User: An antibody Fv covers a surface of loops, strands and a helix on a DUF5619 domain-containing protein from Syntrophobacteraceae.

Target: MTVTIAKTCIPLERWMLENVVDLKDRPDTLTFDEARRMADHEAQKRLKNPMLLAWYDGRRGFFSPNVECCEPSRPAWLVYAQSRGAQCTITVNGLDYVFLYRSTEPDSA

Starting Fv: VH: EVKLVESGGGLVAPGGSLKLSCAASGFSVSTANMSWVRQTPEKRLEWVAYIIVYRNRTYYPDTVKGRFTISRDNAKNTLYLQMSSLKSEDTAIYYCIRVYNNVFYWGQGTTLTVSS VL: DVLMTQTPLSLPVSLGDQASISCRSSQTLLDSAGITWLEWYLQKPGQSPKLLIYRASNRASGVPDRFSGSGSGTDFTLKISRVEAEDLGVYYCFQIYDIPFTFGGGTKLEIK

This is the structural model for those sequences.
Amino acid sequence: MTVTIAKTCIPLERWMLENVVDLKDRPDTLTFDEARRMADHEAQKRLKNPMLLAWYDGRRGFFSPNVECCEPSRPAWLVYAQSRGAQCTITVNGLDYVFLYRSTEPDSA
Amino acid sequence: EVKLVESGGGLVAPGGSLKLSCAASGFSVSTANMSWVRQTPEKRLEWVAYIIVYRNRTYYPDTVKGRFTISRDNAKNTLYLQMSSLKSEDTAIYYCIRVYNNVFYWGQGTTLTVSS
Amino acid sequence: DVLMTQTPLSLPVSLGDQASISCRSSQTLLDSAGITWLEWYLQKPGQSPKLLIYRASNRASGVPDRFSGSGSGTDFTLKISRVEAEDLGVYYCFQIYDIPFTFGGGTKLEIK
């Protein structure tokens, strides 16, 4: 019998996140859409015209973007967002929901 | 290759208990959200348990809450479903589920029959 | 809880026919990120269910292109352009939009 190992990254840990703002609301019942609305609202306070780069739904085990992990030091969706210039990370109910944003405005230099 | 192999099914009297196992290979159970789904003799599919990586939180529908417990042993790379206070309505094929890339992947199933 | 209703319960066909199976959810399965969390499964006799379609319209690996899924919101359709013998069995829709996850009652595709 031959076992083929699927590529996996290590699970998300809090220490992997940068520039984090933590929110809480209804930790047993909050849906993805409700969490997204909270996170979008918070990101709009901090960034001009924020764009969502990646998200993680720890309650359902889902995430975006759906990319393959080549080096298993961080989740692939997180590496994607950080390499694309994520400026703000919003968490909701710990790691139940994580949203990464950047400004869509170019640097004002 | 990812594989899920369920075992531990059998015939149990009402009120009895049974523990199902799901041996995983090709991934670590510690890195994935996992679930149990059952199929009744009437071919109805029902979700019955879910365990997530974060804080090992668990979820159950009301029909089994308090009677079923999902757990895992990371050292044995095995998922479990401990069932107690079994009823005839629990008679079903039980499937182990891995959640990967936002998709549910099913094992082959193991059969529980609850009968006098 | 999200209620999933499939129609028809049984769909007799001749080989080579087009077949169409409907699924309706009691609330939207389209999230604010633009993803529709609906799946279609086929269970052939004596086998476990196998994924055909994810996110309402994406064929799983190895699924022939005669299978197509459509719809968003609350109304979904699985179509088979030309039914082959290997397509016979019970089709289920399944929502993973919210916990508790729920299945439709199934549609049996069979030879008339």

What holds them together?

Model: At the center, both antibody chains surround target R59, R60, G61 and F62. Light-chain CDR1 reaches helical target residues F32, D33 and R36, while heavy-chain CDR2 meets target L95 and D96. Numbering is sequential along each chain. All structures and outcomes here are computed, with nothing measured in a lab. Each mutant is compared with its parent, the best design so far.

User: What does light-chain I96->S + I99->F do?

Model: Predicted affinity rises, and this mutant becomes the parent. Serine keeps the backbone hydrogen bond to target R60 and the contact with F62. Where light-chain I99 only grazes target R59, phenylalanine lies against R60. An aromatic ring suits arginine's flat, charged end, though either substitution could be responsible.

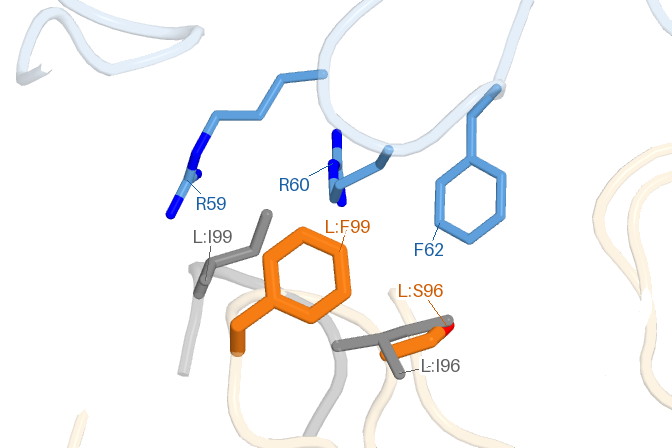
Light-chain I96->S + I99->F near target R59, R60 and F62, with old side chains gray, new ones orange and target residues blue. In every panel, a dashed line is a polar contact in that particular model; the text goes by what most predictions agree on, which may be fewer bonds.

User: And heavy-chain T31->S + light-chain S96->I?

Model: Computed binding goes down. Heavy-chain position 31 trades hydrogen bonds to target T8 for contact with P11, while the restored isoleucine makes the same contacts as serine. The lost bonds may matter, but neither substitution is isolated.

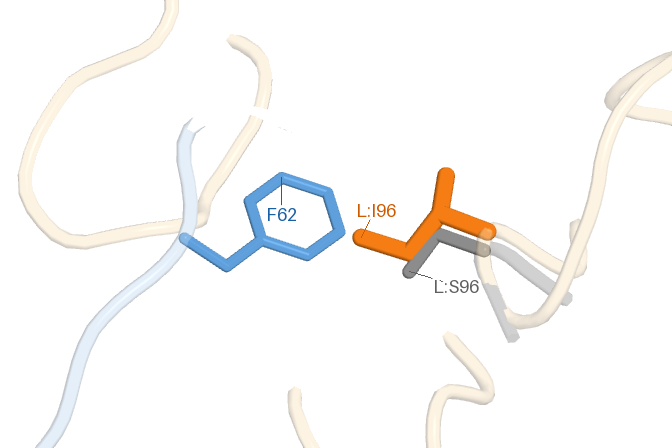
Light-chain S96->I beside target F62.

User: What about heavy-chain Y50->K + light-chain R55->G?

Model: The pair is predicted to be severely damaging. In the parent, the tyrosine rests on target R60 and hydrogen-bonds to its backbone, and the arginine bonds to target N66. The mutant has no reliable modelled placement, so repulsion between lysine and R60 is only a guess.

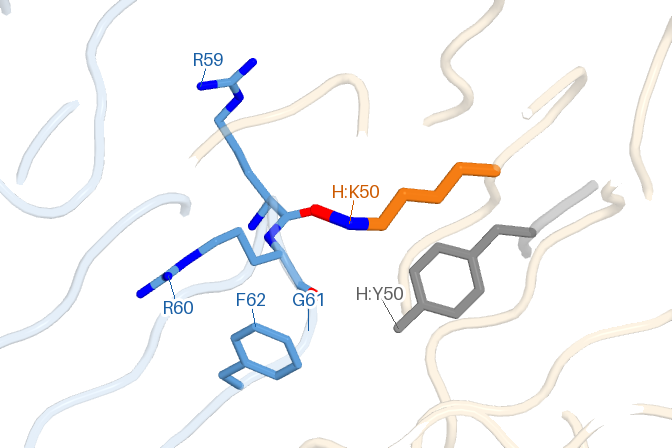
Heavy-chain Y50->K with target R59, R60, G61 and F62.

User: How does heavy-chain A32->S + light-chain W37->Y fare?

Model: It is predicted to strengthen binding, and both substitutions carry forward. Heavy-chain position 32 has no stable target contact either way. Tryptophan touches target W55 and F62, whereas tyrosine touches R60 and F62, so the smaller ring may fit the center better.

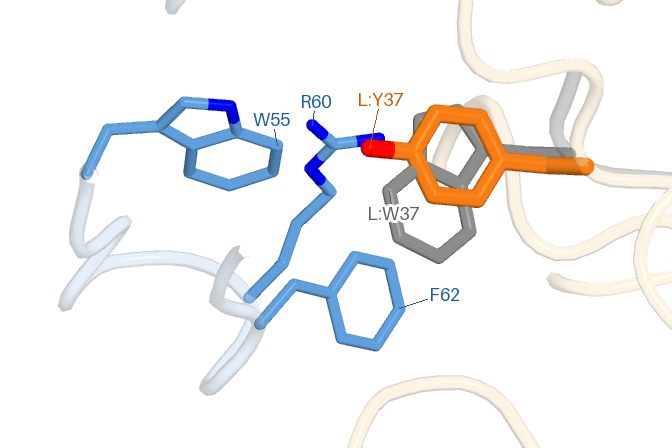
Light-chain W37->Y among target W55, R60 and F62.

User: What happens with heavy-chain T31->S + N101->S?

Model: Predicted affinity falls. Position 31 still touches target P11. Serine at 101 preserves the hydrogen bonds to target F63 and N66 but loses asparagine's contact with F62, perhaps because it is shorter. Heavy-chain Y54 also stops bonding to target D96.

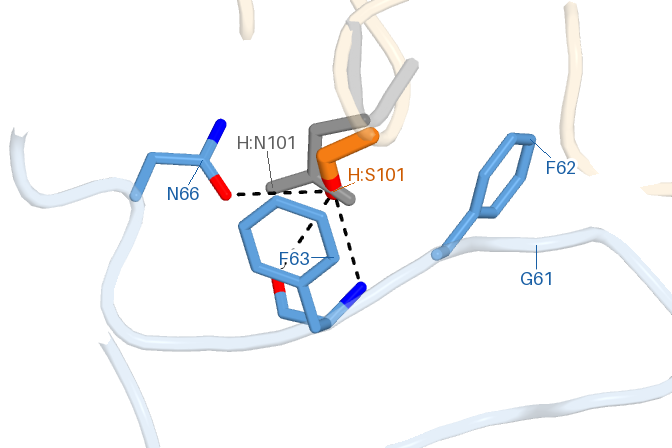
Heavy-chain N101->S near target F62, F63 and N66.

User: And heavy-chain Y59->N + Y105->L?

Model: This is predicted to be tolerated, and the parent stays. Position 59 gives up a hydrogen bond to the target R59 backbone, and 105 leaves target V3. Neither contact appears essential.

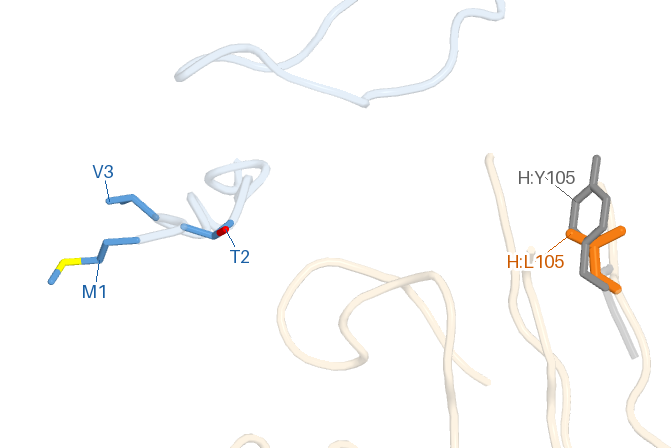
Heavy-chain Y105->L near target M1, T2 and V3.

User: What comes of light-chain Y37->L + A60->F?

Model: Computed binding goes down sharply. Leucine still touches target R60 and F62, and light-chain position 60 makes no lasting contact before or after. The contacts explain little, although leucine may be a poor stand-in for a flat ring.

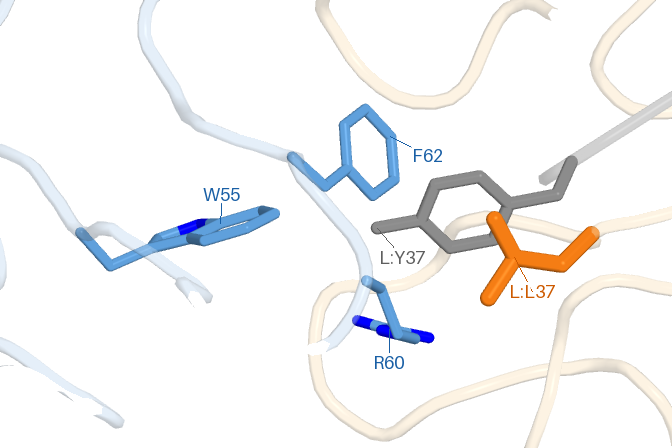
Light-chain Y37->L with target W55, R60 and F62.

User: How about heavy-chain S28->T + light-chain R55->F?

Model: Together they are predicted to weaken binding. Heavy-chain position 28 merely brushes the target in both forms. Phenylalanine loses arginine's contact with target N66, a polar residue that plausibly prefers a polar neighbor, and the Fv shifts.

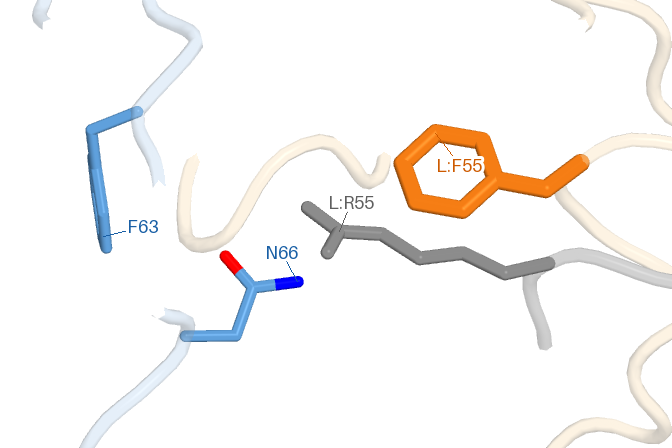
Light-chain R55->F near target F63 and N66.

User: What does heavy-chain R55->L + light-chain S32->N do?

Model: Predicted affinity holds steady, so the parent is kept. Arginine hardly reaches target D96, whereas leucine settles against Y56, G58 and L95. Asparagine retains serine's backbone bonds to target D33 and R36. However, the Fv moves and heavy-chain Y54 loses its bond to target L95, possibly offsetting the added packing.

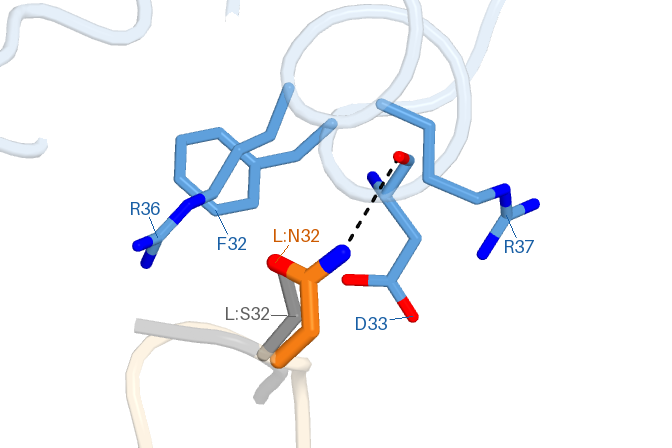
Light-chain S32->N beside target F32, D33, R36 and R37.

User: And heavy-chain Y105->R + light-chain D31->K?

Model: Predicted affinity falls steeply. Arginine loses the contact with target V3, but so does leucine in the earlier, tolerated mutant. Lysine still touches target F32 yet brings a positive charge close to R60, making repulsion a likely contributor.

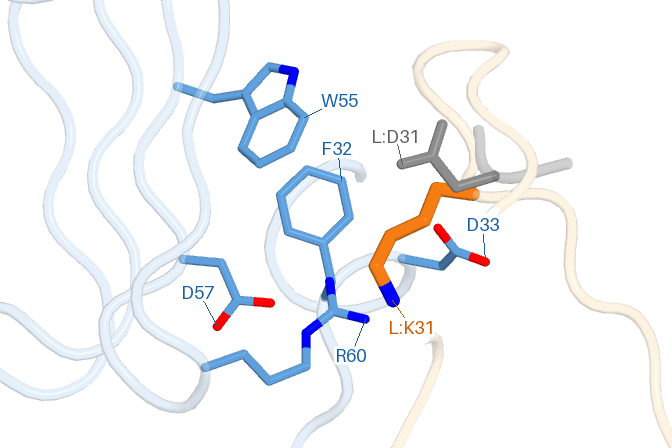
Light-chain D31->K near target F32, D33, D57 and R60.

User: What about heavy-chain I52->V + N102->A?

Model: This mutant is predicted to be highly advantageous and becomes the parent. Valine keeps isoleucine's contact with target R60 but drops G61, and alanine touches target F62 as asparagine does. New contacts do not account for the gain. Smaller side chains may relieve crowding, or alanine may avoid burying a polar amide against the ring.

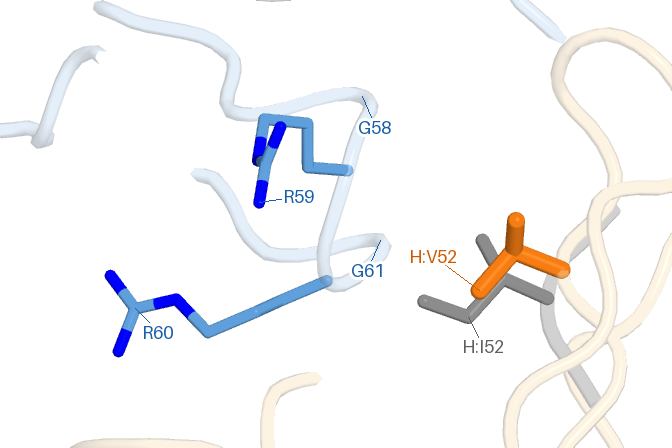
Heavy-chain I52->V beside target G58, R59, R60 and G61.

User: How does heavy-chain Y59->F + light-chain D31->N fare?

Model: Computed binding is about the same, and neither is retained. Phenylalanine rests on target R59 without tyrosine's hydrogen bond, and asparagine stays on target F32. The hydroxyl and the negative charge both seem dispensable.

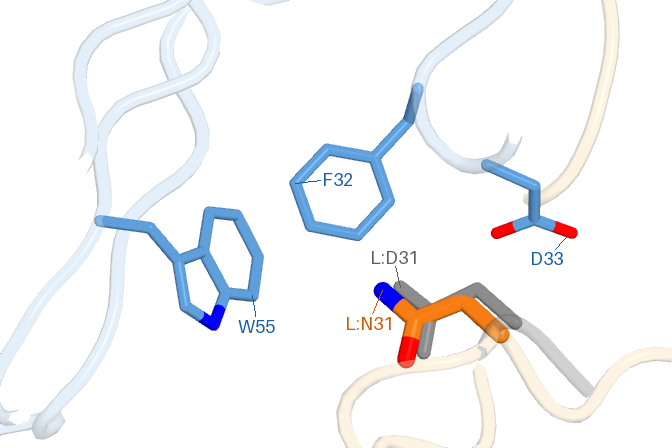
Light-chain D31->N with target F32, D33 and W55.

User: And heavy-chain Y59->E + light-chain S32->W?

Model: They are predicted to weaken binding greatly. Glutamate scarcely reaches target R59, where tyrosine makes good contact. Tryptophan leans on target R36 but loses serine's hydrogen bonds to D33 and R36. Since heavy-chain position 59 accepts other replacements, bulk against the helix is the likelier cause.

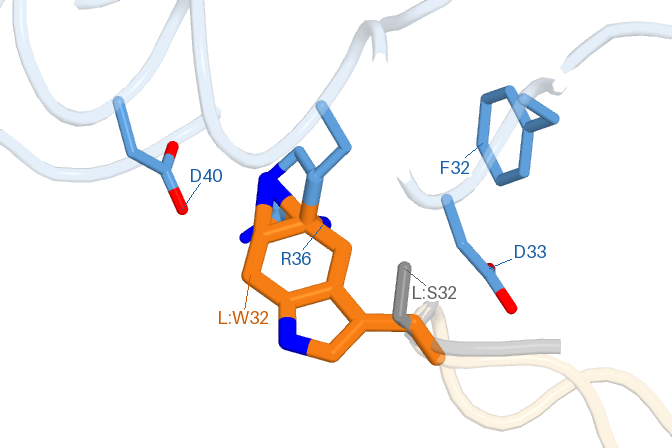
Light-chain S32->W near target F32, D33, R36 and D40.

User: What happens with heavy-chain Y100->T + light-chain F99->H?

Model: Computed binding goes down a long way. Threonine loses tyrosine's packing against target F63 and its bond to the V67 backbone. Histidine exchanges phenylalanine's contact with target R60 for a bond to the R59 backbone, and the Fv shifts. Either lost ring could matter.

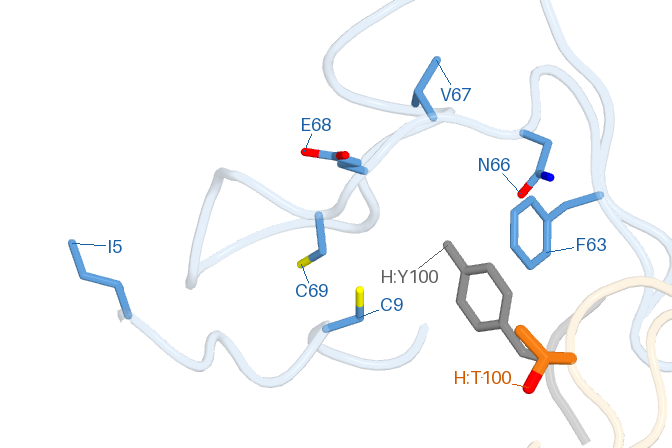
Heavy-chain Y100->T near target F63, N66 and V67.

User: How about heavy-chain Y59->W + light-chain D31->L?

Model: The pair is predicted to be tolerated, leaving the parent in place. Tryptophan stays against target R59 without the hydrogen bond. Leucine keeps target F32 and adds W55, a natural hydrophobic match, but light-chain S32 loses its bond to target R36, which may cancel any benefit.

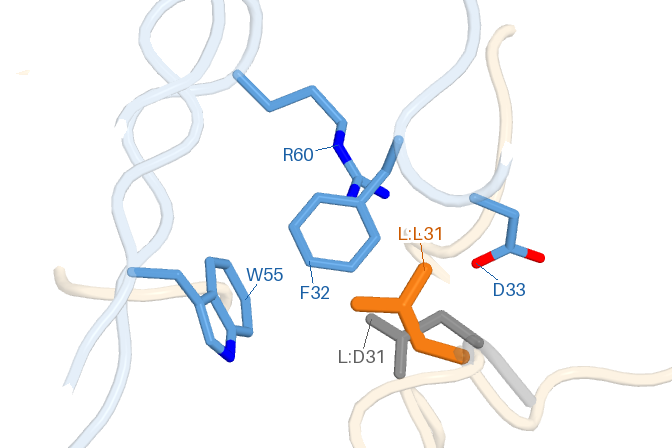
Light-chain D31->L among target F32, D33, W55 and R60.

User: And heavy-chain Y54->S + Y59->W?

Model: Predicted affinity falls. Tyrosine at 54 covers target G58, L95 and D96 and bonds to the L95 backbone. Serine bonds only to target Y56, and the Fv moves. Tryptophan keeps the contacts with target R59 and appears in the previous, tolerated mutant, so the missing ring at 54 is probably the cause.

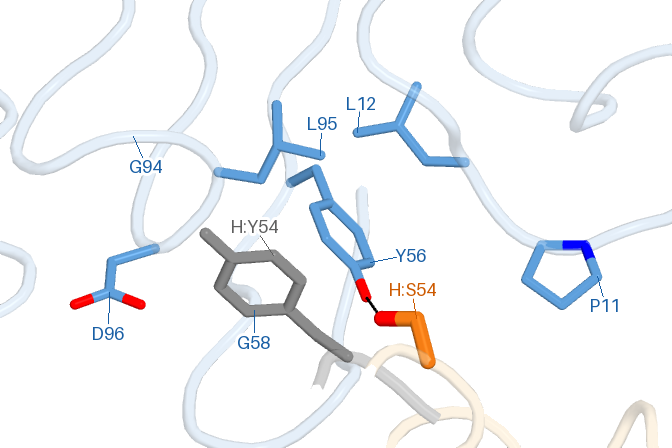
Heavy-chain Y54->S near target Y56, G58, L95 and D96.

User: What does heavy-chain N33->Y + R57->N do?

Model: It is predicted to be damaging. At 33, asparagine's bond to the target G61 backbone gives way to bonds with Y56 and G58 and broader packing. Position 57 loses its salt bridge to target D96. That loss, or crowding by tyrosine, may outweigh the new contacts.

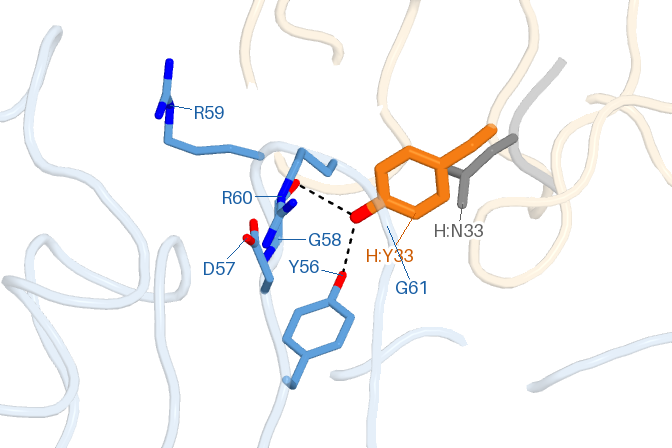
Heavy-chain N33->Y beside target Y56, G58, R60 and G61.

User: Which design comes out best?

Model: The one carrying heavy-chain A32->S + I52->V + N102->A and light-chain W37->Y + I96->S + I99->F. Its predicted binding is far stronger than the starting design's, with a confidently modelled interface.

Final Fv: VH: EVKLVESGGGLVAPGGSLKLSCAASGFSVSTSNMSWVRQTPEKRLEWVAYIVVYRNRTYYPDTVKGRFTISRDNAKNTLYLQMSSLKSEDTAIYYCIRVYNAVFYWGQGTTLTVSS VL: DVLMTQTPLSLPVSLGDQASISCRSSQTLLDSAGITYLEWYLQKPGQSPKLLIYRASNRASGVPDRFSGSGSGTDFTLKISRVEAEDLGVYYCFQSYDFPFTFGGGTKLEIK

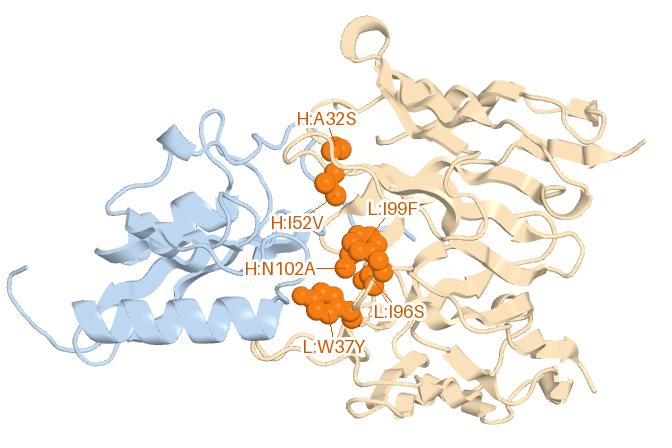
The whole final complex, with the target pale blue, the binder pale orange and side chains that differ from the start as orange spheres.

User: So what does this target want from a binder?

Model: The predictions favor aromatic rings around target R60 and F62, at heavy-chain 50 and light-chain 37 and 99, alongside small residues at heavy-chain 52 and 102 and light-chain 96. Farther out, they favor tyrosines at heavy-chain 54 and 100 against target L95 and F63, arginine at heavy-chain 57 for target D96, and arginine at light-chain 55 near target N66. Light-chain 32 is best small and polar, bonding to the helix, while heavy-chain 59 and light-chain 31 accept several neutral residues.

Because the substitutions come in pairs, these individual preferences are inferences. The predictions argue against positive charge near target R60, bulk against D33 and R36, and stripping away the rings that cover this surface.